Researcher: The target is a YgiT-type zinc finger domain protein from Eubacteriales: MCVYCGGSLEKATTDFVEKIDNYIIVIKNVPCEKCTQCGEEYFSDPVARKIEAILDGIQRISSEITVTVIDYPKAA

The starting binder is a nanobody: QLQLVESGGGLVQAGGSMRLSCAASGSIRYRLMGWHRQAPGKQRELVAAIYGTLDRYDDSVKGRFTISRDNTKNTVYLQMNSLKVEDTAVYYCARANGGGYDWSYWGQGTQVTVSS

Folding the sequences together gives this model.
Amino acid sequence: MCVYCGGSLEKATTDFVEKIDNYIIVIKNVPCEKCTQCGEEYFSDPVARKIEAILDGIQRISSEITVTVIDYPKAA
Amino acid sequence: QLQLVESGGGLVQAGGSMRLSCAASGSIRYRLMGWHRQAPGKQRELVAAIYGTLDRYDDSVKGRFTISRDNTKNTVYLQMNSLKVEDTAVYYCARANGGGYDWSYWGQGTQVTVSS
């Protein structure tokens, strides 16, 4: 049962997103358990361990993505 | 192998306060952590749980106990205020494997005794 709301948990995947220093790290399709009632996502210990290993051993990924940053427009 | 070691227990007068600590030999980050207690002759019961910024308390301790964590020290805390004689129990730290209260790792426990 979900620790937050007591709802049922089901197996799912999620994209783990963490800002570390000057980088945004995205680990896609991470296995998790998701609460069907509140949507909270939980990681098992093996999964959490793998996430931590990735974060600890991060070298800059050679793949680059375009991120468009737009300030909220001033009145025109 | 993960080891959990509780400390901070002892004897305290009713109405007093006590802080328990649970030192983990490995990471507690991104994991569900909890404090349980077992009074003599009773079943072990969940007292408080913490996952990230989410926390949950048993109704009998709500407003009196606070769970917290320090991920850099791999330590979980239980601040117990306004202690009652019925809070007397062995308190156990645990780590779940997932979010479903699947408590896979346990400490050896620390005794808390509340005297009137």
């Amino acid at each position: 049962m979900c620790v937050y709301c007591g709802g049922s948990l089901e197996k799912a995947t999620t994209d783990f997103v963490e800002k570390i220093d000057n980088y945004i790290i995205v680990i896609k399709n991470v296995p998790c358990e998701k609460c069907t009632q509140c949507g909270e996502e939980y990681f098992s210990d093996p999964v959490a361990r793998k996430i931590e290993a990735i974060l600890d051993g991060i070298q800059r990924i050679s793949s680059e993505i375009t991120v468009t940053v737009i300030d909220y427009p001033k009145a025109a | 192998q993960l080891q959990l070691v509780e400390s901070g227990g002892g004897l305290v007068q009713a109405g007093g306060s006590m802080r328990l600590s649970c030192a983990a030999s490995g990471s507690i980050r991104y994991r569900l952590m909890g404090w349980h207690r077992q009074a003599p002759g009773k079943q072990r019961e969940l007292v408080a749980a913490i996952y990230g910024t989410l926390d949950r308390y048993d109704d009998s301790v709500k407003g009196r106990f606070t769970i917290s964590r320090d991920n850099t020290k791999n330590t979980v805390y239980l601040q117990m205020n306004s202690l009652k004689v019925e809070d007397t129990a062995v308190y156990y730290c645990a780590r779940a494997n997932g979010g479903g209260y699947d408590w896979s790792y346990w400490g050896q426990g620390t005794q808390v005794t509340v005297s009137s």

Where do they meet?

Modeller: The site spans the target's N-terminal loop, strand residues including Phe16 and Glu40 to Tyr42, and a helix bearing Asp45, Arg49 and Glu52. Numbering is sequential along each chain, with no antibody scheme. All structures and binding changes here come from computational prediction, not laboratory measurement.

Researcher: With tyrosine in place of Arg56 in CDR2, is the nanobody predicted to bind more strongly?

Modeller: No, it appears comparable. Arginine only grazes the target's Val3, Tyr4 and Cys5, and tyrosine grazes just Val3. The parent sequence, our best so far, stays unchanged.

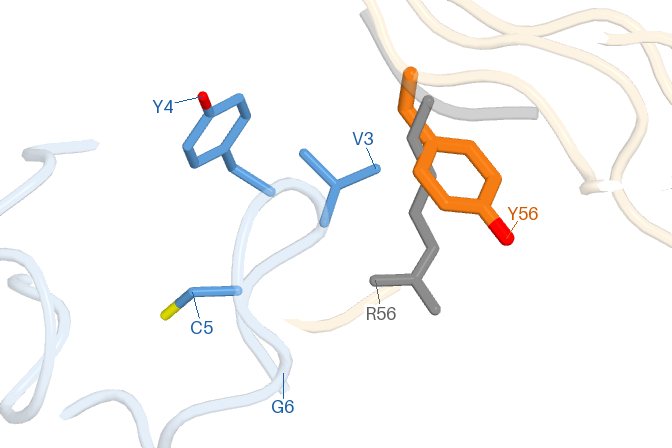
Tyrosine (orange) in place of Arg56 (gray), with target residues Val3 to Gly6 (blue). In every panel, a dashed line is a polar contact in that particular model; the description keeps to bonds found in a majority of the models.

Researcher: How is the favourability of binding affected by leucine in place of both Arg29 and Tyr51, with arginine in place of Gly98?

Modeller: It is predicted to go down. Arg29 had a salt bridge to target Glu18, Tyr51 lay against target Glu40 to Tyr42, and Gly98 made only glancing contact. This design has no reliable pose, and no single mutation can be blamed.

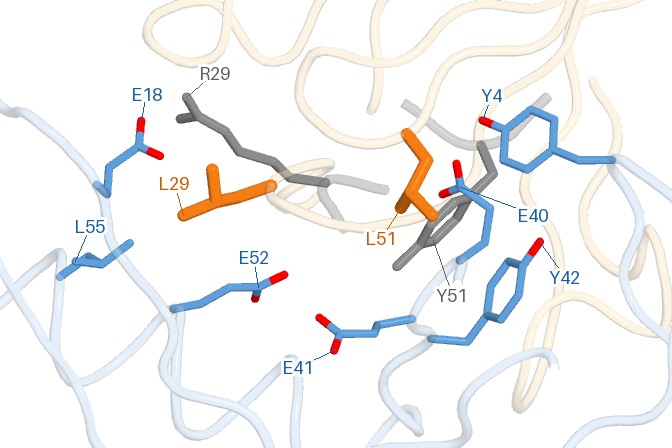
Leucine in place of Tyr51 and Arg29, with target residues including Glu18 and Glu40 to Tyr42.

Researcher: What does valine in place of Leu32, in CDR1, do to affinity?

Modeller: It raises predicted affinity. Leucine rests against target Val3, while valine meets both Val3 and Tyr42, so the shorter hydrophobic side chain may let the surfaces settle together. This design becomes the parent sequence.

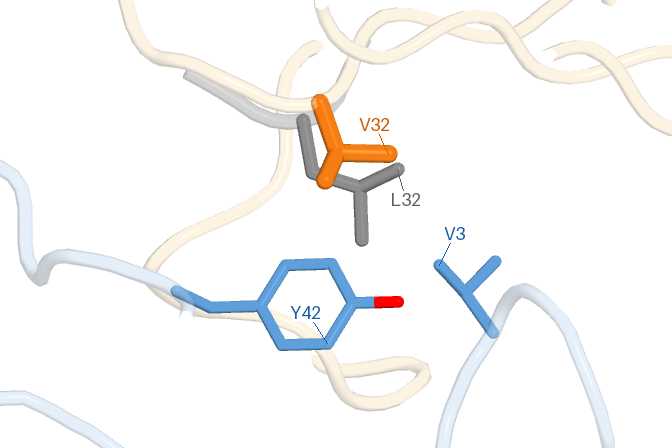
Valine in place of Leu32, with target Val3 and Tyr42.

Researcher: With glutamine in place of Tyr30, arginine in place of Tyr51 and methionine in place of Tyr101, how well does it bind?

Modeller: Far less well, the prediction suggests, with no dependable pose. Tyr30 sat against target Phe16 and the helix, Tyr51 against target Glu41 and Tyr42, and Tyr101 against target Met1 and Val3. Removing these rings together probably sacrifices much of the packing.

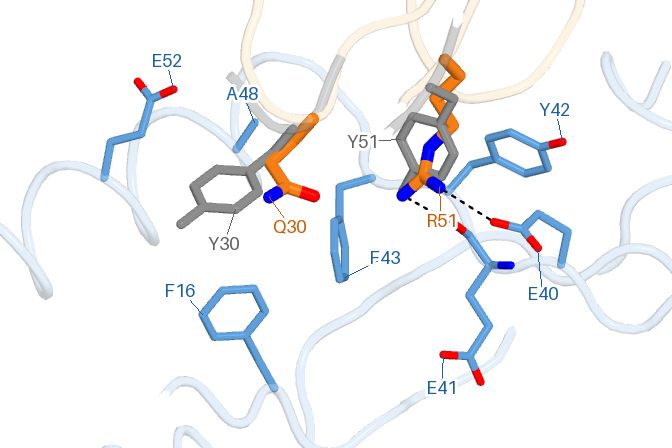
Glutamine in place of Tyr30 and arginine in place of Tyr51, with target residues including Phe16, Tyr42 and Glu52.

Researcher: Is isoleucine in place of Val32 predicted to strengthen binding?

Modeller: No, binding appears weaker. Both touch target Val3 and Tyr42, but the binder's Asn97 loses its packing against target Ser44, and its Arg31 approaches the target's likewise positive Arg49. As with leucine, extra bulk may shift the fit.

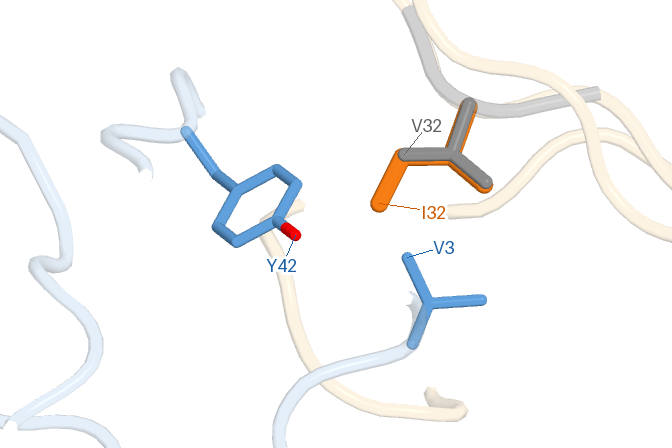
Isoleucine in place of Val32, with target Val3 and Tyr42.

Researcher: How does phenylalanine in place of Tyr51, in CDR2, affect the favourability of binding?

Modeller: It falls in the prediction. The ring still meets target Tyr42, but the hydrogen bond to the target's Glu41 backbone disappears, suggesting that the hydroxyl matters. Binder Arg31 also nears target Arg49 again.

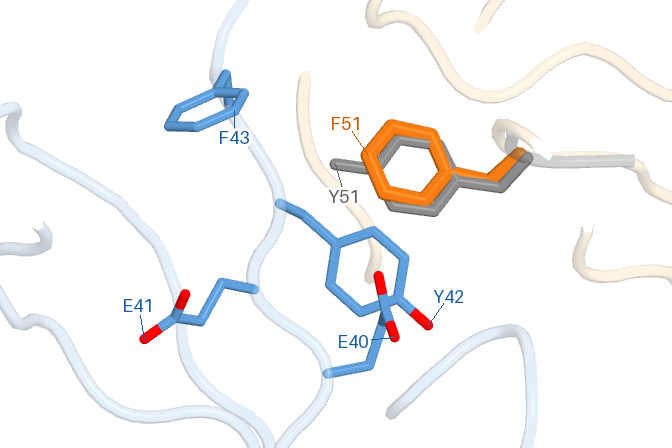
Phenylalanine in place of Tyr51, with target Glu40 to Phe43.

Researcher: What happens to affinity with methionine in place of both Tyr30 and Tyr51, and serine in place of Arg56?

Modeller: Computed affinity drops sharply. Met30 still lies against target Phe16 and the helix, but Met51 loses the bond to target Glu41. Ser56 keeps the bond to the target's Val3 backbone that Arg56 makes in this parent, but loses packing against Tyr4. CDR3 also loses contacts with target Ser44 and Glu33, so the cost may be shared.

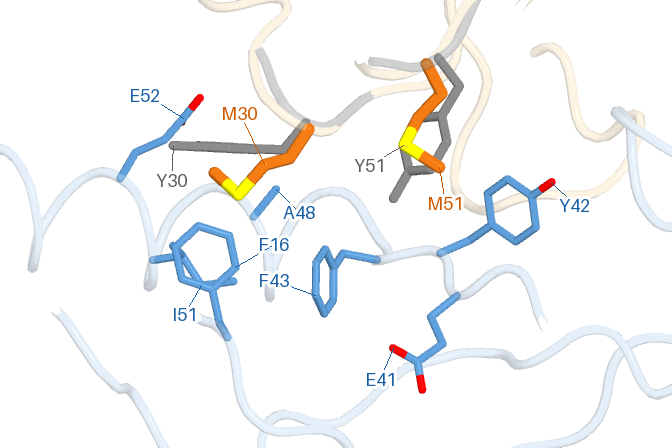
Methionine in place of Tyr30 and Tyr51, with target residues including Phe16, Glu41 and Tyr42.

Researcher: How well does it bind with just arginine in place of Tyr30?

Modeller: It is expected to bind far less well, and cannot be placed with confidence. Tyrosine nestles among target Phe16, Ile51, Glu52 and Leu55, a largely hydrophobic patch that probably suits a ring better than a charge.

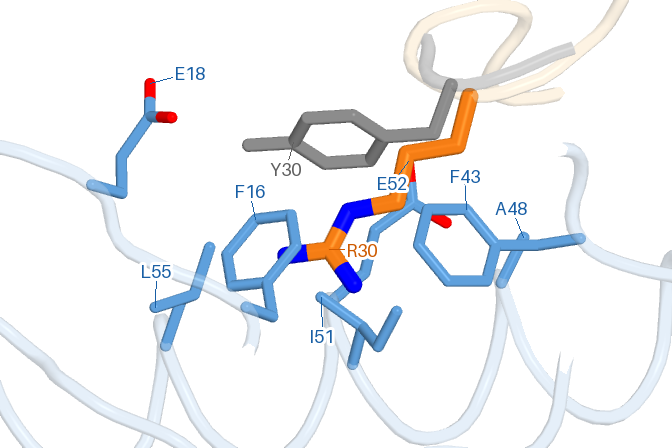
Arginine in place of Tyr30, overlaid on the parent's pose, with target residues including Phe16, Ile51 and Leu55.

Researcher: Is the design with asparagine in place of Arg29 predicted to bind more strongly?

Modeller: No, it appears to bind more weakly. In this parent Arg29 only brushes target Glu52, as does asparagine, so direct contacts explain little. Binder Arg31 moves near target Arg49, which may contribute.

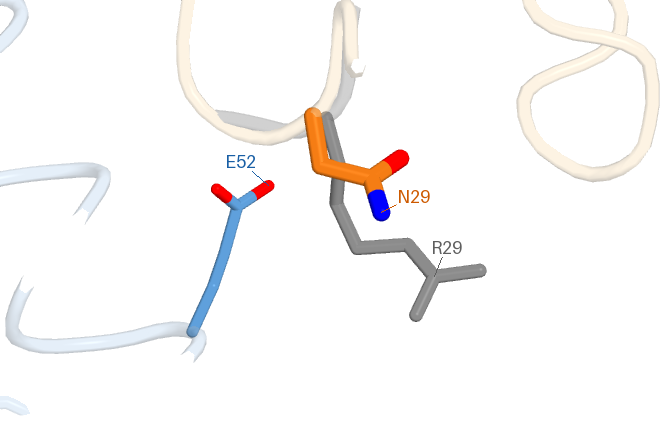
Asparagine in place of Arg29, with target Glu52.

Researcher: How is the favourability of binding affected by tyrosine in place of Arg95, in CDR3?

Modeller: It is modelled as going down. Arginine forms a salt bridge with target Asp45, whereas tyrosine offers it a hydrogen bond and packing. The charge pair seems worth more, even with target Arg49 nearby.

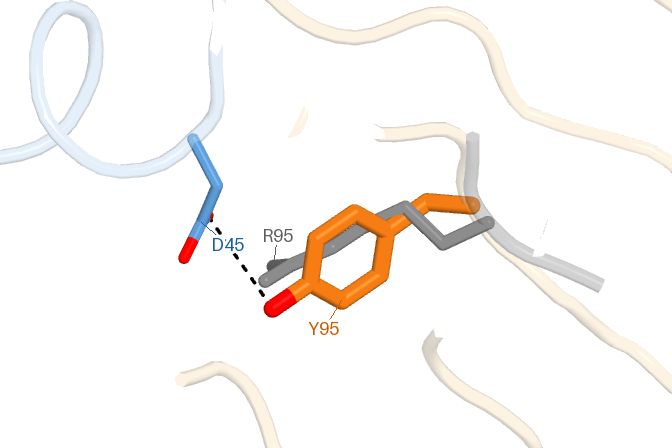
Tyrosine in place of Arg95, with target Asp45.

Researcher: What do arginine in place of Ser27, proline in place of Arg56 and asparagine in place of Arg95 do to affinity?

Modeller: They greatly reduce predicted affinity. The original residues bond to the target's Glu52, Val3 backbone and Asp45, respectively. All those links are at risk, but the new pose is too uncertain to show which survive.

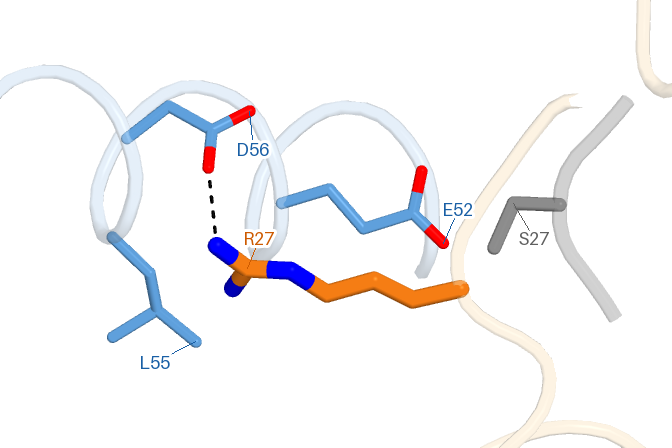
Arginine in place of Ser27, with target Glu52, Leu55 and Asp56.

Researcher: With tyrosine in place of Arg29, how well does it bind?

Modeller: Much less well, by prediction. Arginine skims target Glu52, and tyrosine skims Glu18 and Glu52. Binder Arg31 approaches target Arg49, as it does with asparagine here, but the contacts don't explain so large a loss.

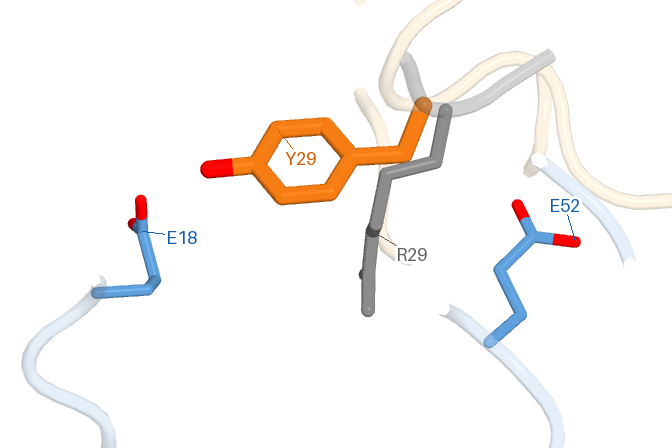
Tyrosine in place of Arg29, with target Glu18 and Glu52.

Researcher: Is stronger binding predicted with tyrosine in place of Gly100?

Modeller: No, it appears far weaker, and no trustworthy pose emerges. This CDR3 glycine lightly touches target Met1, Val3, Leu9 and Glu33. A ring may not fit there, or the loop may need glycine's flexibility.

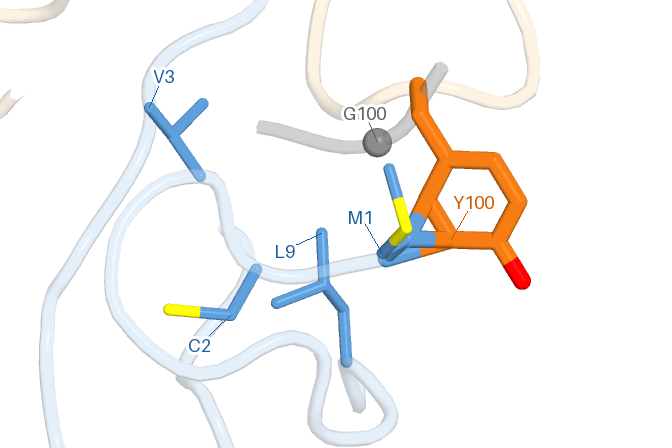
Tyrosine in place of Gly100, with target Met1, Cys2, Val3 and Leu9.

Researcher: How does isoleucine in place of Ala49, in CDR2, affect the favourability of binding?

Modeller: It is predicted to go up, and the mutation joins the parent sequence. Alanine grazes target Val3, while isoleucine grazes Tyr4 too. Extra hydrophobic cover might help, but these faint contacts hardly explain the gain, especially as binder Gly99 loses its bond to target Glu33.

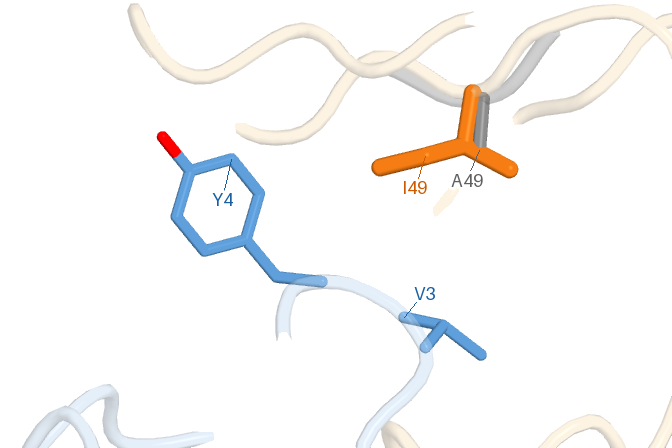
Isoleucine in place of Ala49, with target Val3 and Tyr4.

Researcher: What happens to affinity with tyrosine in place of Arg31, isoleucine in place of Asp55 and asparagine in place of Tyr105?

Modeller: Modelled affinity rises, and all three enter the parent sequence. Arg31 formed salt bridges with target Asp45 and Glu52. Tyr31 instead hydrogen-bonds to Asp45 and lies against it and Ala48, bringing no positive charge near target Arg49. Binder position 55 still only brushes target Tyr4, and 105 loses a faint contact with Asp45. The binder's Gly98 and Gly99 gain backbone bonds to target Phe43 and Glu33. Tyr31 plausibly contributes, but its effect isn't isolated.

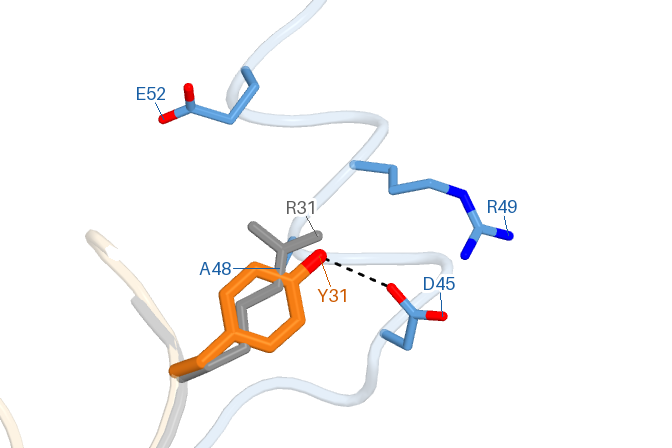
Tyrosine in place of Arg31, with target Asp45, Ala48, Arg49 and Glu52.

Researcher: With leucine in place of Ile55, how well does it bind?

Modeller: About as well as before, the prediction suggests. Either isomer only skims target Tyr4, so branching seems unimportant here. Isoleucine stays.

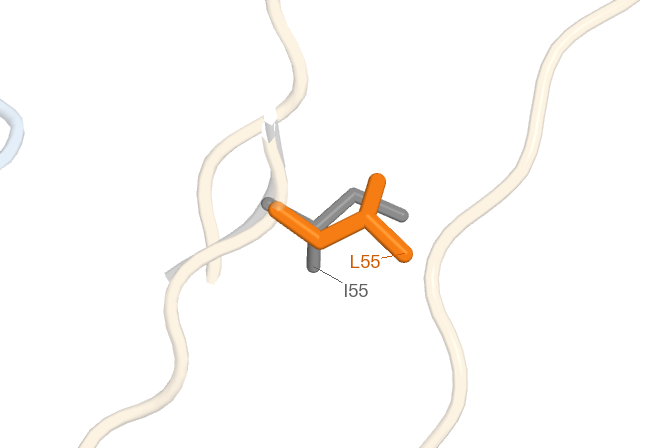
Leucine in place of Ile55, with no target residue close enough to draw.

Researcher: Is aspartate in place of Ser104 predicted to tighten binding?

Modeller: No, it appears comparable, so serine stays. Serine has no persistent target contact, while aspartate brings a like charge near target Asp45. Binder Tyr30 gains packing against target Glu18, so the effects may cancel or both be small.

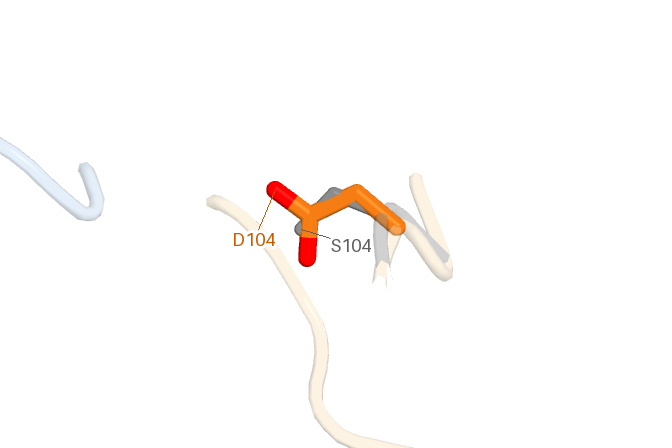
Aspartate in place of Ser104, with no target residue close enough to draw.

Researcher: How is the favourability of binding affected by alanine in place of Ile49, with aspartate in place of both Asn97 and Gly100?

Modeller: It is predicted to fall steeply. Ala49 still grazes target Val3 but undoes an earlier gain. Asp97 keeps the bond to the target's Asp45 backbone but loses packing against Ser44. Asp100 meets target Met1 and Leu9 but sits near Glu33, whose bond to binder Gly99 disappears. Repulsion from this acidic surface probably contributes.

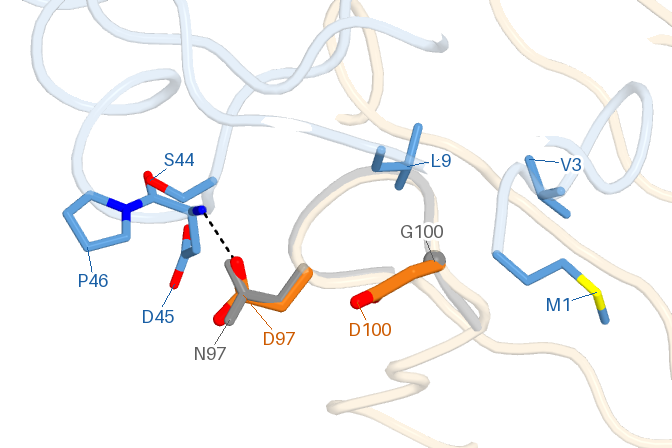
Aspartate in place of Asn97 and Gly100, with target residues including Met1, Leu9, Ser44 and Asp45.

Researcher: Which design ranks best overall?

Modeller: The one carrying Tyr31, Val32, Ile49, Ile55 and Asn105. It has a confidently modelled interface and is predicted to bind far better than the start: QLQLVESGGGLVQAGGSMRLSCAASGSIRYYVMGWHRQAPGKQRELVAIIYGTLIRYDDSVKGRFTISRDNTKNTVYLQMNSLKVEDTAVYYCARANGGGYDWSNWGQGTQVTVSS

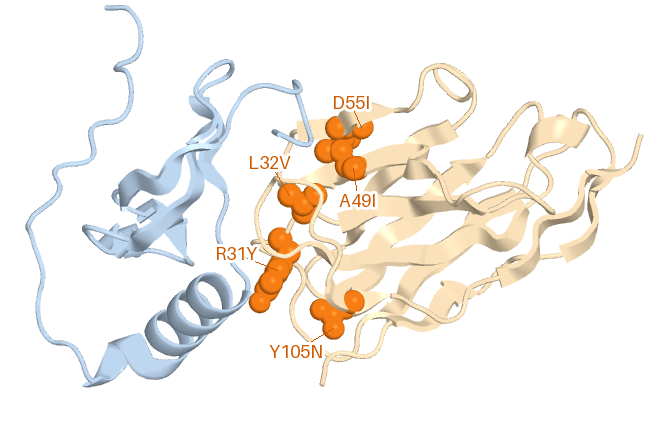
The whole final complex, target pale blue and binder pale orange, with side chains that differ from the start as orange spheres.

Researcher: What does this target want from a binder?

Modeller: The predictions favour tyrosine at binder position 30 for the hydrophobic patch, tyrosine at 51 to bond with the target's Glu41 backbone, compact valine at 32, and arginine at 95 opposite target Asp45. They also favour the binder's Arg29 and Ile49, for less clear reasons, and Tyr31 as part of a combination. In CDR3, Asn97, the following glycines and Tyr101 supply hydrogen bonds and close packing. The predictions argue against stripping the interface tyrosines, enlarging positions 32 or 100 and, more tentatively, adding acidic side chains at 97 and 100 beside the target's Asp45 and Glu33.